Student: The target is the ArnR1-like winged helix-turn-helix domain-containing protein from a Candidatus Helarchaeota archaeon.

Target sequence: MKGSIWNPTPLKNLILYALVRNKGVVLDAELLRLLQKDYSDLSESKLFQTLMQLEVPGLIHISRITKNKNRIELTRNGKELFKKMIK

Starting binder: DREPLDDEELRELRRRLEELVEEYDDRLRRRLRGLDPRDAREFRRMLRRLKRLVIRFAKESREGFTPEEVERIFADVLELALEVFIRRVRRERR

Predicted complex (target, then binder):
């Protein structure tokens, strides 16, 4: 059975939290390293898939810096969603 | 395990992902009557951006992916994109 279309998972919450703690911007490799502290088995593939799922509703913005280096930025909508989650 | 897609595989993958873009573009038209052309263009731009992102990830990833894995990831993302977009349009009443 499929889950809901928008269902925040612990990984999505951890990504938003990591972005907030790092002034709204991190590199994808740095984000992977930070999250692997809590999700030791987290793969590059799973992180990317989840980042795309956050970008689709406009909660983050992914931009390329160079090969294998992407900038992950928290948007205003992403900040608002995070504030609602911590209430 | 990290063998990248060769040029032929990448061309075939791009073609299959474009077919998915066309399929989801058609699904949007079927789900929303009277779709404003501006919304249709915006949706297609979003799908093509997502296609570009997944292709770039597949080309540059050190983990290596089969074309089937990339296609599955893209289809899942397109499904989310369709639902998010439909909800947005219905809420905004364009």
């Amino acid at each position: 059975m499929k889950g809901s279309i928008w269902n925040p998972t612990p990984l999505k919450n951890l990504i938003l939290y990591a972005l907030v703690r790092n002034k709204g911007v991190v590199l994808d490799a740095e984000l992977l390293r930070l999250l692997q502290k809590d999700y030791s088995d987290l793969s590059e593939s799973k992180l990317f898939q989840t980042l795309m799922q956050l970008e689709v509703p406009g909660l983050i913005h992914i931009s390329r810096i160079t090969k294998n280096k992407n900038r992950i930025e928290l948007t205003r909508n992403g900040k608002e969603l995070f504030k609602k989650m911590i209430k | 395990d990290r063998e990248p897609l060769d040029d032929e595989e990448l061309r075939e993958l791009r073609r299959r992902l474009e077919e998915l873009v066309e399929e989801y573009d058609d699904r949007l038209r079927r789900r929303l009557r009277g779709l404003d052309p501006r919304d249709a263009r915006e949706f297609r731009r979003m799908l093509r951006r997502l296609k570009r992102l997944v292709i770039r990830f597949a080309k540059e990833s050190r983990e290596g992916f089969t074309p089937e894995e990339v296609e599955r990831i893209f289809a899942d993302v397109l499904e989310l994109a369709l639902e998010v977009f439909i909800r947005r349009v219905r809420r905004e009443r364009r």

Tutor: Every structure and binding outcome here is a computational prediction, not an assay result.

Student: Is substituting p.Val54Thr and p.Glu60Ser into the binder bad news for predicted binding?

Tutor: No, good news: it rises, and this variant becomes the parent. Both sites lie in binder helix 2. Thr54 keeps valine's contact with target Phe48 but leaves Met52, which binder Leu53 now reaches. Ser60 gives up glutamate's salt bridge to target Arg64 and simply rests against Asn68, so that bridge seems dispensable.

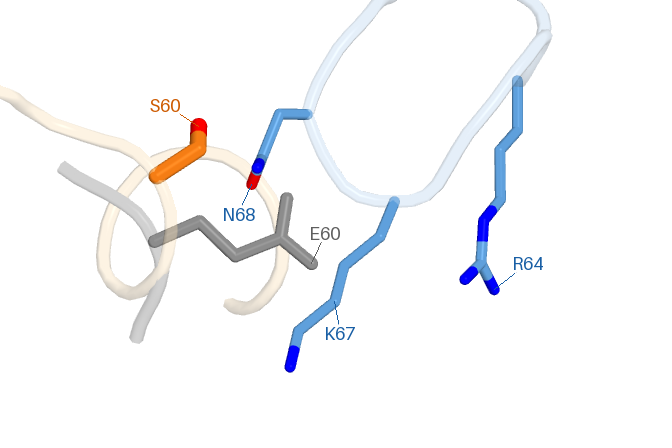
The p.Glu60Ser site beside target Arg64, Lys67 and Asn68, with the old side chain gray, the new one orange and target residues blue. Only one of the repeated predictions is pictured each time, with dashes for its possible hydrogen bonds; the description keeps to bonds found in a majority of the models.

Student: What is the net predicted effect of p.Arg56Gln with p.Phe57Asp?

Tutor: A large loss, with no reliable docked arrangement. In the parent's helix 2, Arg56 hydrogen-bonds to target Asn70 and Phe57 lies against target Phe48. Trading that ring for a charge near hydrophobic surface is a plausible cause.

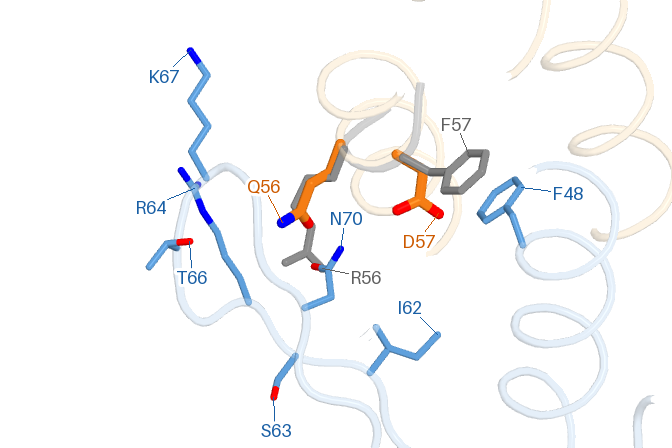
Substitutions p.Arg56Gln and p.Phe57Asp overlaid on the parent's pose, near target Phe48, Arg64 and Asn70.

Student: Would p.Asp7Ala, p.Leu53Met and p.Phe57His bind better or worse than the parent in the model?

Tutor: Worse. Leu53 meets target Met52, Glu55 and Ile62, while Met53 keeps only Ile62. His57 still reaches target Phe48, but binder Thr54 no longer does. Position 7, in helix 1, has no stable target contact either way. The hydrophobic contact may be thinner.

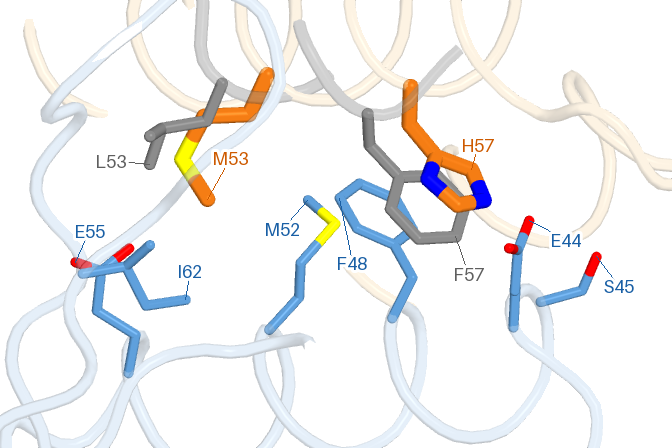
Substitutions p.Leu53Met and p.Phe57His near target Phe48, Met52 and Ile62.

Student: After p.Leu50Arg and p.Phe57Tyr, does predicted binding go down?

Tutor: Yes, sharply. Arg50, in helix 2, keeps leucine's contacts with target Met52 and Val56 and adds a salt bridge to Glu55. Tyr57 stays on target Phe48 and hydrogen-bonds to Asp28. The new bonds may not repay the cost of burying polar groups.

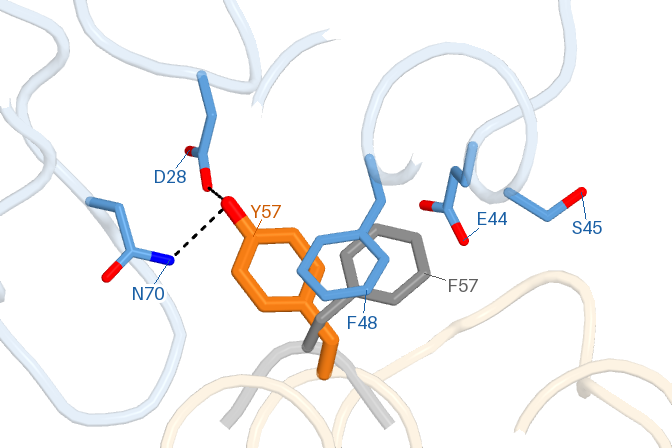
The p.Phe57Tyr site near target Asp28, Phe48 and Asn70.

Student: Summarise the predicted consequence of p.Glu63Trp with p.Val77Arg.

Tutor: Greatly reduced binding, and no trustworthy pose. Binder Glu63, in the loop after helix 2, hydrogen-bonds with target Glu44, and Val77 in helix 3 touches target Met52. A bulky ring could disturb the loop, and arginine is an awkward partner for methionine.

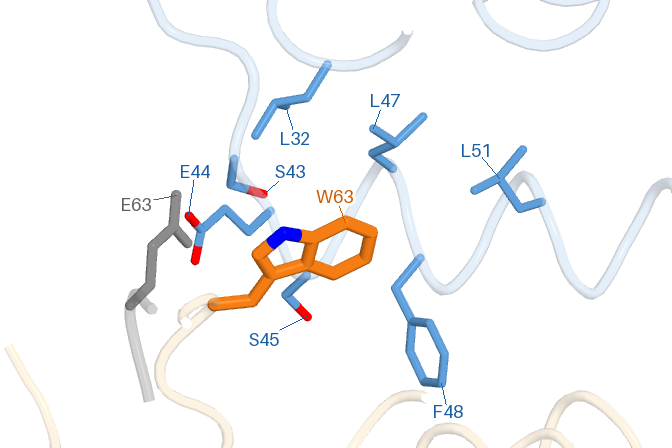
The p.Glu63Trp site near target Ser43, Glu44 and Ser45.

Student: Do p.Phe57Ser, p.Phe65Met and p.Ala81Met make a better predicted binder than the parent?

Tutor: No, a poorer one. Ser57 still meets target Phe48, though with much less surface to offer, which may explain it. In the loop, Met65 keeps target Ser45 but loses Glu44. In helix 3, Met81 touches target Val56 as alanine does.

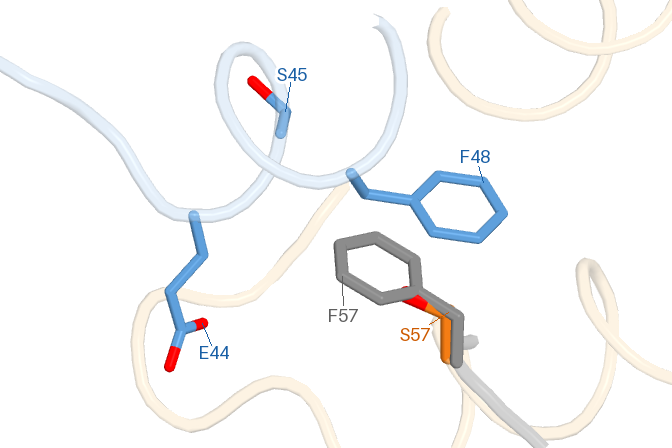
The p.Phe57Ser site near target Glu44, Ser45 and Phe48.

Student: Are p.Ser60Ile and p.Glu63Lys bad news in the model?

Tutor: Yes, predicted binding suffers. Ile60 meets target Asn68 as serine does. Lys63 removes a like-charge pairing with target Glu44, yet loses the Ser43 contact and the bond to Glu44's backbone, retaining only its own backbone's bond. Local fit may outweigh charge here.

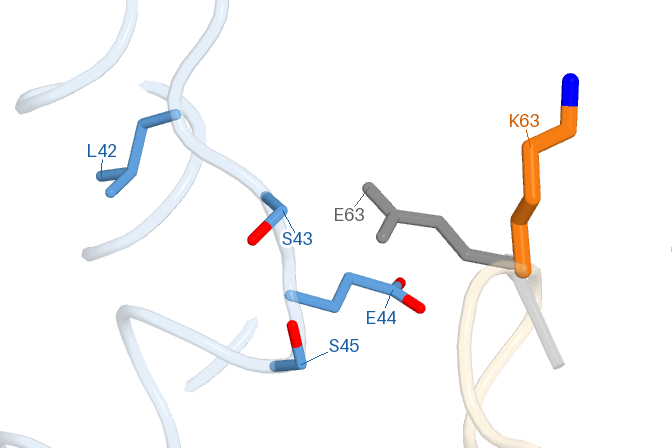
The p.Glu63Lys site near target Ser43, Glu44 and Ser45.

Student: What net effect is expected from p.Leu53Tyr with p.Glu69Ser?

Tutor: A large loss of binding. Tyr53 hydrogen-bonds to target Glu55 and the Ile62 backbone but leaves Met52, while binder Arg49 loses its bonds to target His61 and Ile62. The ring may be displacing Arg49. In helix 3, Ser69 also drops glutamate's bond to target Ser45.

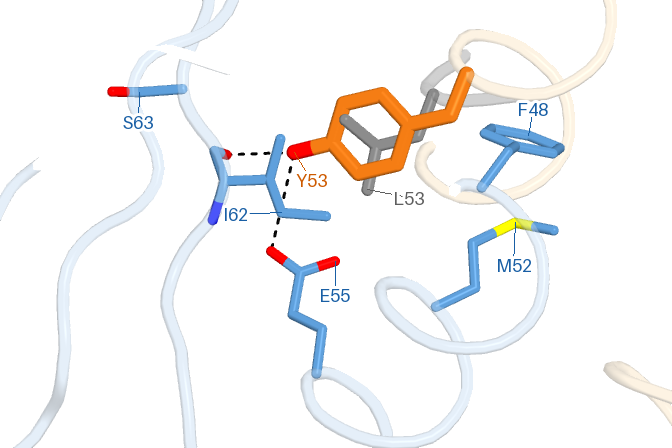
The p.Leu53Tyr site near target Met52, Glu55 and Ile62.

Student: Would p.Thr54Ser, p.Phe57Tyr and p.Ala81Leu be predicted to bind better or worse?

Tutor: Worse than the parent. Without threonine's methyl group, Ser54 only grazes target Phe48. Tyr57 again bonds to target Asp28, and Leu81 keeps alanine's Val56 contact. Binder Leu53 loses target Met52 and Glu55, suggesting that helix 2 sits less snugly.

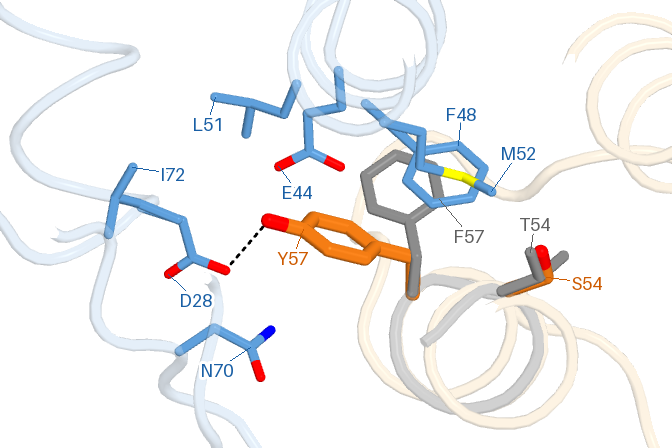
Substitutions p.Thr54Ser and p.Phe57Tyr near target Asp28, Phe48 and Met52.

Student: With p.Arg56Leu, p.Ser61Ala and p.Arg62Tyr, does computed binding fall?

Tutor: Yes, a long way. Leu56 stays against target Arg64 but cannot hydrogen-bond to Asn70. In the loop, Ala61 loses serine's bond to target Glu44, though Tyr62 preserves the backbone bond there. Binder Glu63 loses contacts too, so a weakened loop network is a likely contributor.

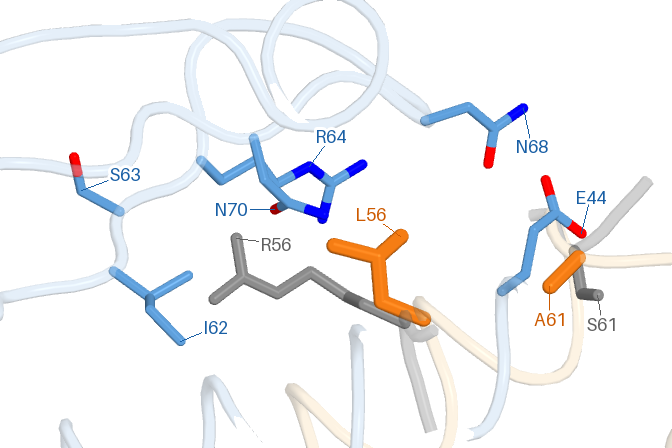
Substitutions p.Arg56Leu and p.Ser61Ala near target Glu44, Arg64 and Asn70.

Student: Sum up the prediction for p.Arg56Tyr with p.Asp76Asn.

Tutor: Reduced binding. Tyr56 replaces arginine's bond to target Asn70 with bonds to the Asn68 and Lys69 backbone, and removes the like charge beside Arg64. Position 76, in helix 3, only brushes target Gln49 either way. These contacts do not explain the decline.

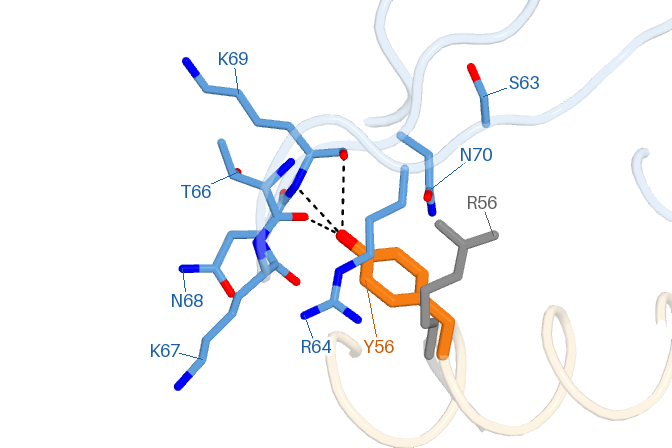
The p.Arg56Tyr site near target Arg64, Asn68, Lys69 and Asn70.

Student: Is the p.Glu63Leu and p.Leu80Val version a better binder by prediction?

Tutor: No, a much poorer one. Leu63 touches target Glu44 without any of glutamate's hydrogen bonds. In helix 3, the shorter Val80 keeps target Gln53 but no longer reaches Val56. Either loss could matter.

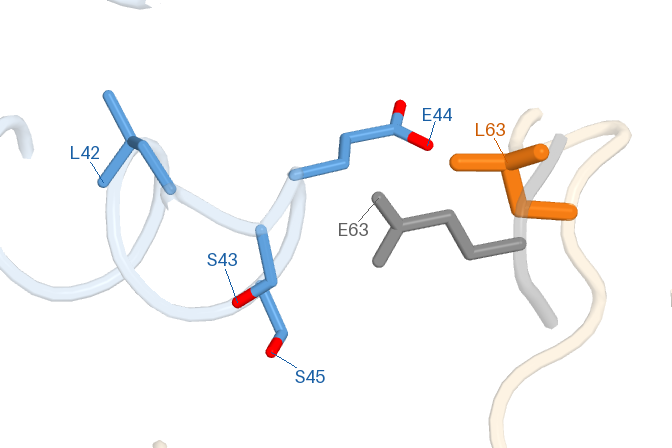
The p.Glu63Leu site near target Ser43, Glu44 and Ser45.

Student: Do p.Glu69Phe and p.Leu80Ala spell trouble for modelled binding?

Tutor: Yes, it suffers badly. Phe69 rests on target Ser45 without glutamate's hydrogen bond. Ala80 loses target Gln53 and scarcely reaches Val56. Each position has now featured in two large losses, though never changed alone.

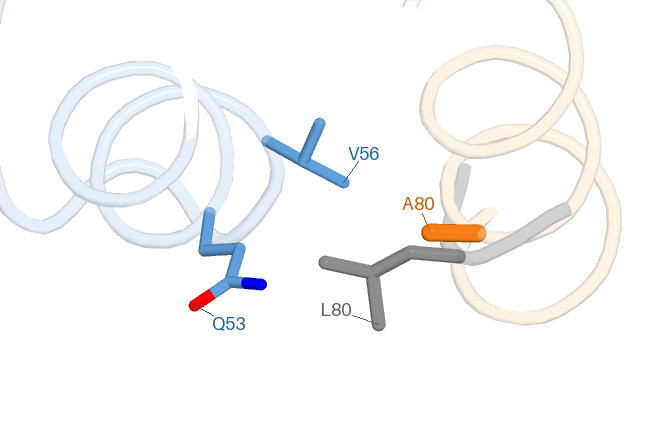
The p.Leu80Ala site near target Gln53 and Val56.

Student: What is the net computed effect of p.Leu50Tyr, p.Arg62Ile and p.Phe65Arg?

Tutor: Essentially none, so the parent stays. Tyr50 covers target Met52 and Val56 as leucine does. Ile62 keeps the bond to target Glu44, which comes from the backbone and so needs no arginine. Arg65 loses phenylalanine's contacts with target Glu44 and Ser45, suggesting they are expendable.

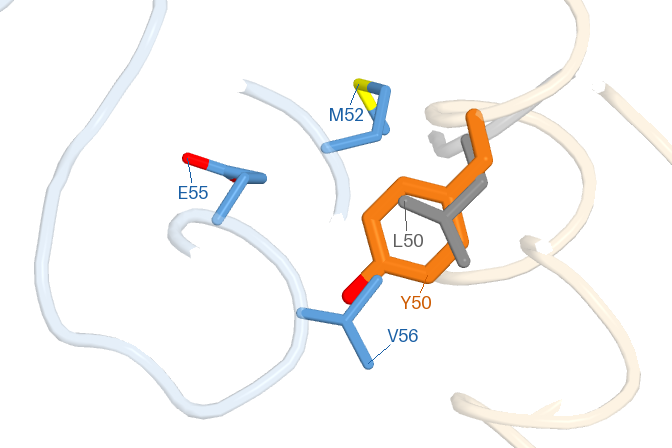
The p.Leu50Tyr site near target Met52, Glu55 and Val56.

Student: Would p.Glu63Asp, p.Phe65Met and p.Ile73Lys bind better or worse in the model?

Tutor: Neither; about the same. Asp63 still touches target Ser43 and bonds to the Glu44 backbone, adding that of Ser45, so a shorter carboxylate apparently serves. Met65 keeps only target Ser45. In helix 3, Lys73 leaves target Phe48 but gains a backbone bond to Gln49.

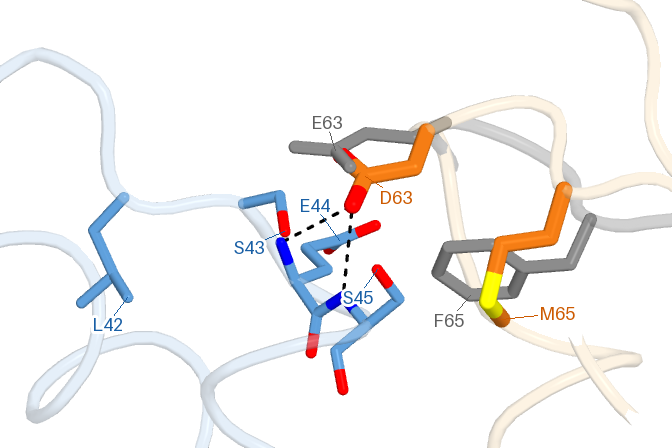
Substitutions p.Glu63Asp and p.Phe65Met near target Ser43, Glu44 and Ser45.

Student: After p.Thr54Val and p.Glu68Ala, does predicted binding drop?

Tutor: No, it stays level. Val54 touches target Met52 instead of Phe48, and position 68 in helix 3 makes no lasting target contact. Since restoring valine seems to cost little, the first step's gain may owe more to Ser60.

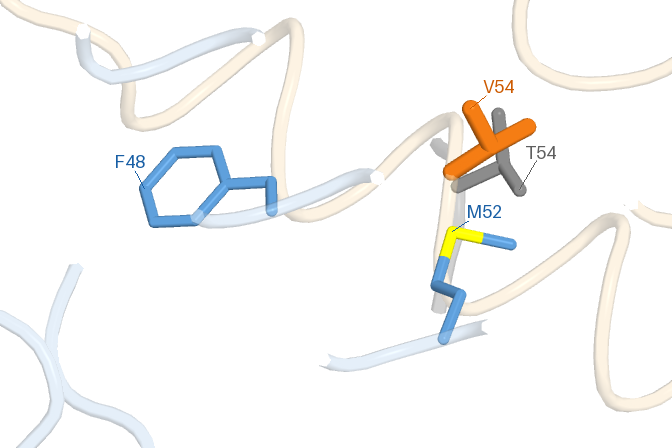
The p.Thr54Val site near target Phe48 and Met52.

Student: Summarise the predicted consequence of p.Met46Gln, p.Leu53Met and p.Phe65Pro.

Tutor: Enhanced binding, and this becomes the parent. Position 46, in helix 2, only skims target Val56 before and after. Met53 holds target Met52 and Ile62, giving up Glu55. Pro65 makes much less contact than phenylalanine but might stiffen the loop. Binder Phe57 gains target Ser45, and binder Asp76 bonds to target Gln49. Met53 also appears in an earlier losing step, so it cannot simply take the credit.

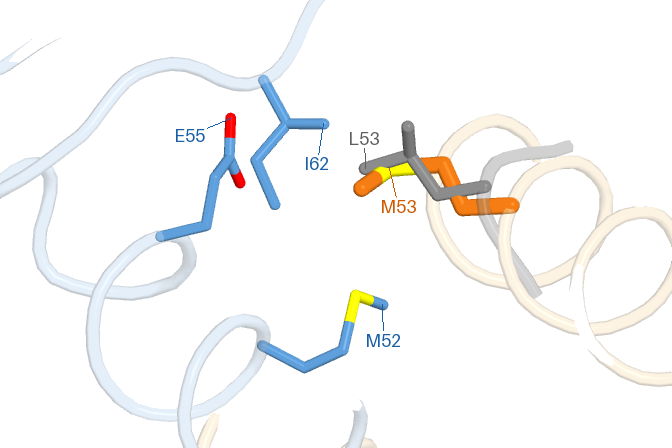
The p.Leu53Met site near target Met52, Glu55 and Ile62.

Student: Do p.Asp26Arg and p.Phe57His give a better predicted binder than this parent?

Tutor: No, they are on par. Position 26, in helix 1, has no steady target partner. His57 keeps phenylalanine's contacts with target Glu44, Ser45 and Phe48 and hydrogen-bonds to Ser45, while binder Glu69 loses its bond there. Histidine's ring seems tolerable in this background.

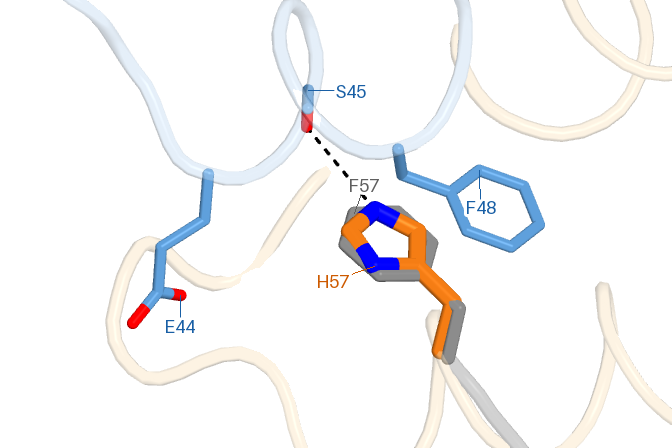
The p.Phe57His site near target Glu44, Ser45 and Phe48.

Student: Are p.Lys59Glu and p.Glu68Ala bad news for predicted binding?

Tutor: No, neutral news. Neither position 59 in helix 2 nor position 68 engages the target consistently, before or after, which probably explains the indifference to charge.

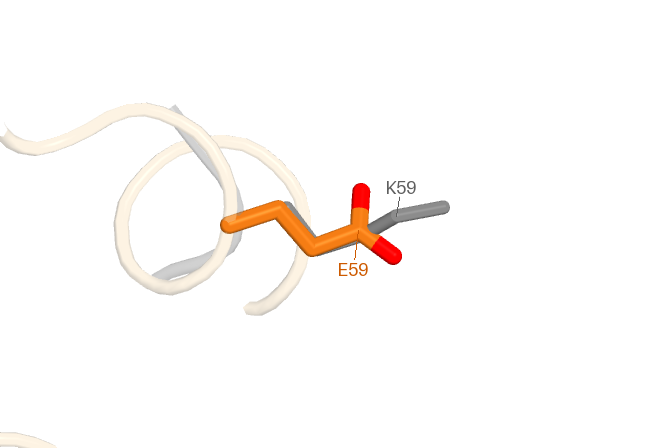
The p.Lys59Glu site, with no target residue close enough to draw.

Student: Which design comes out best?

Tutor: The current parent, carrying p.Met46Gln, p.Leu53Met, p.Val54Thr, p.Glu60Ser and p.Phe65Pro. It is predicted to bind far better than the start, with a confidently modelled interface.

Final binder: DREPLDDEELRELRRRLEELVEEYDDRLRRRLRGLDPRDAREFRRQLRRLKRMTIRFAKSSREGPTPEEVERIFADVLELALEVFIRRVRRERR

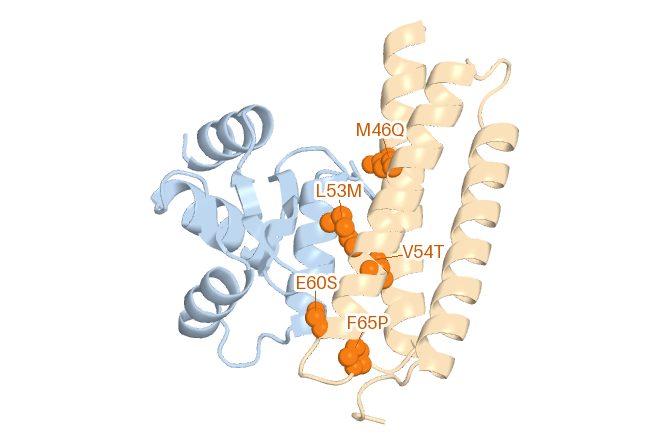
The final complex, target pale blue and binder pale orange, with side chains that differ from the start as orange spheres.

Student: So what does this target want?

Tutor: The predictions favor hydrophobic cover for target Phe48, Met52, Val56 and Ile62. On the binder, that means leucine or tyrosine at 50, methionine or leucine at 53, threonine or valine at 54, phenylalanine or sometimes histidine at 57, Val77 and a full-length Leu80.

Around that patch, they favor keeping binder Arg49 paired with target Glu55, Arg56 beside target Arg64, and Glu69 bonded to target Ser45. The binder loop engages target Glu44 through Ser61, the backbone at 62 and a carboxylate at 63. Serine suits 60, while 65 accepts varied side chains.

Substitutions come in groups, so individual blame is uncertain. Still, the predictions lean against charges at 50, 57 or 77, tyrosine at 53 or 57, shrinking 57 or 80, and removing the carboxylate at 63 or 69. An extra hydrogen bond or salt bridge is no guarantee of better predicted binding.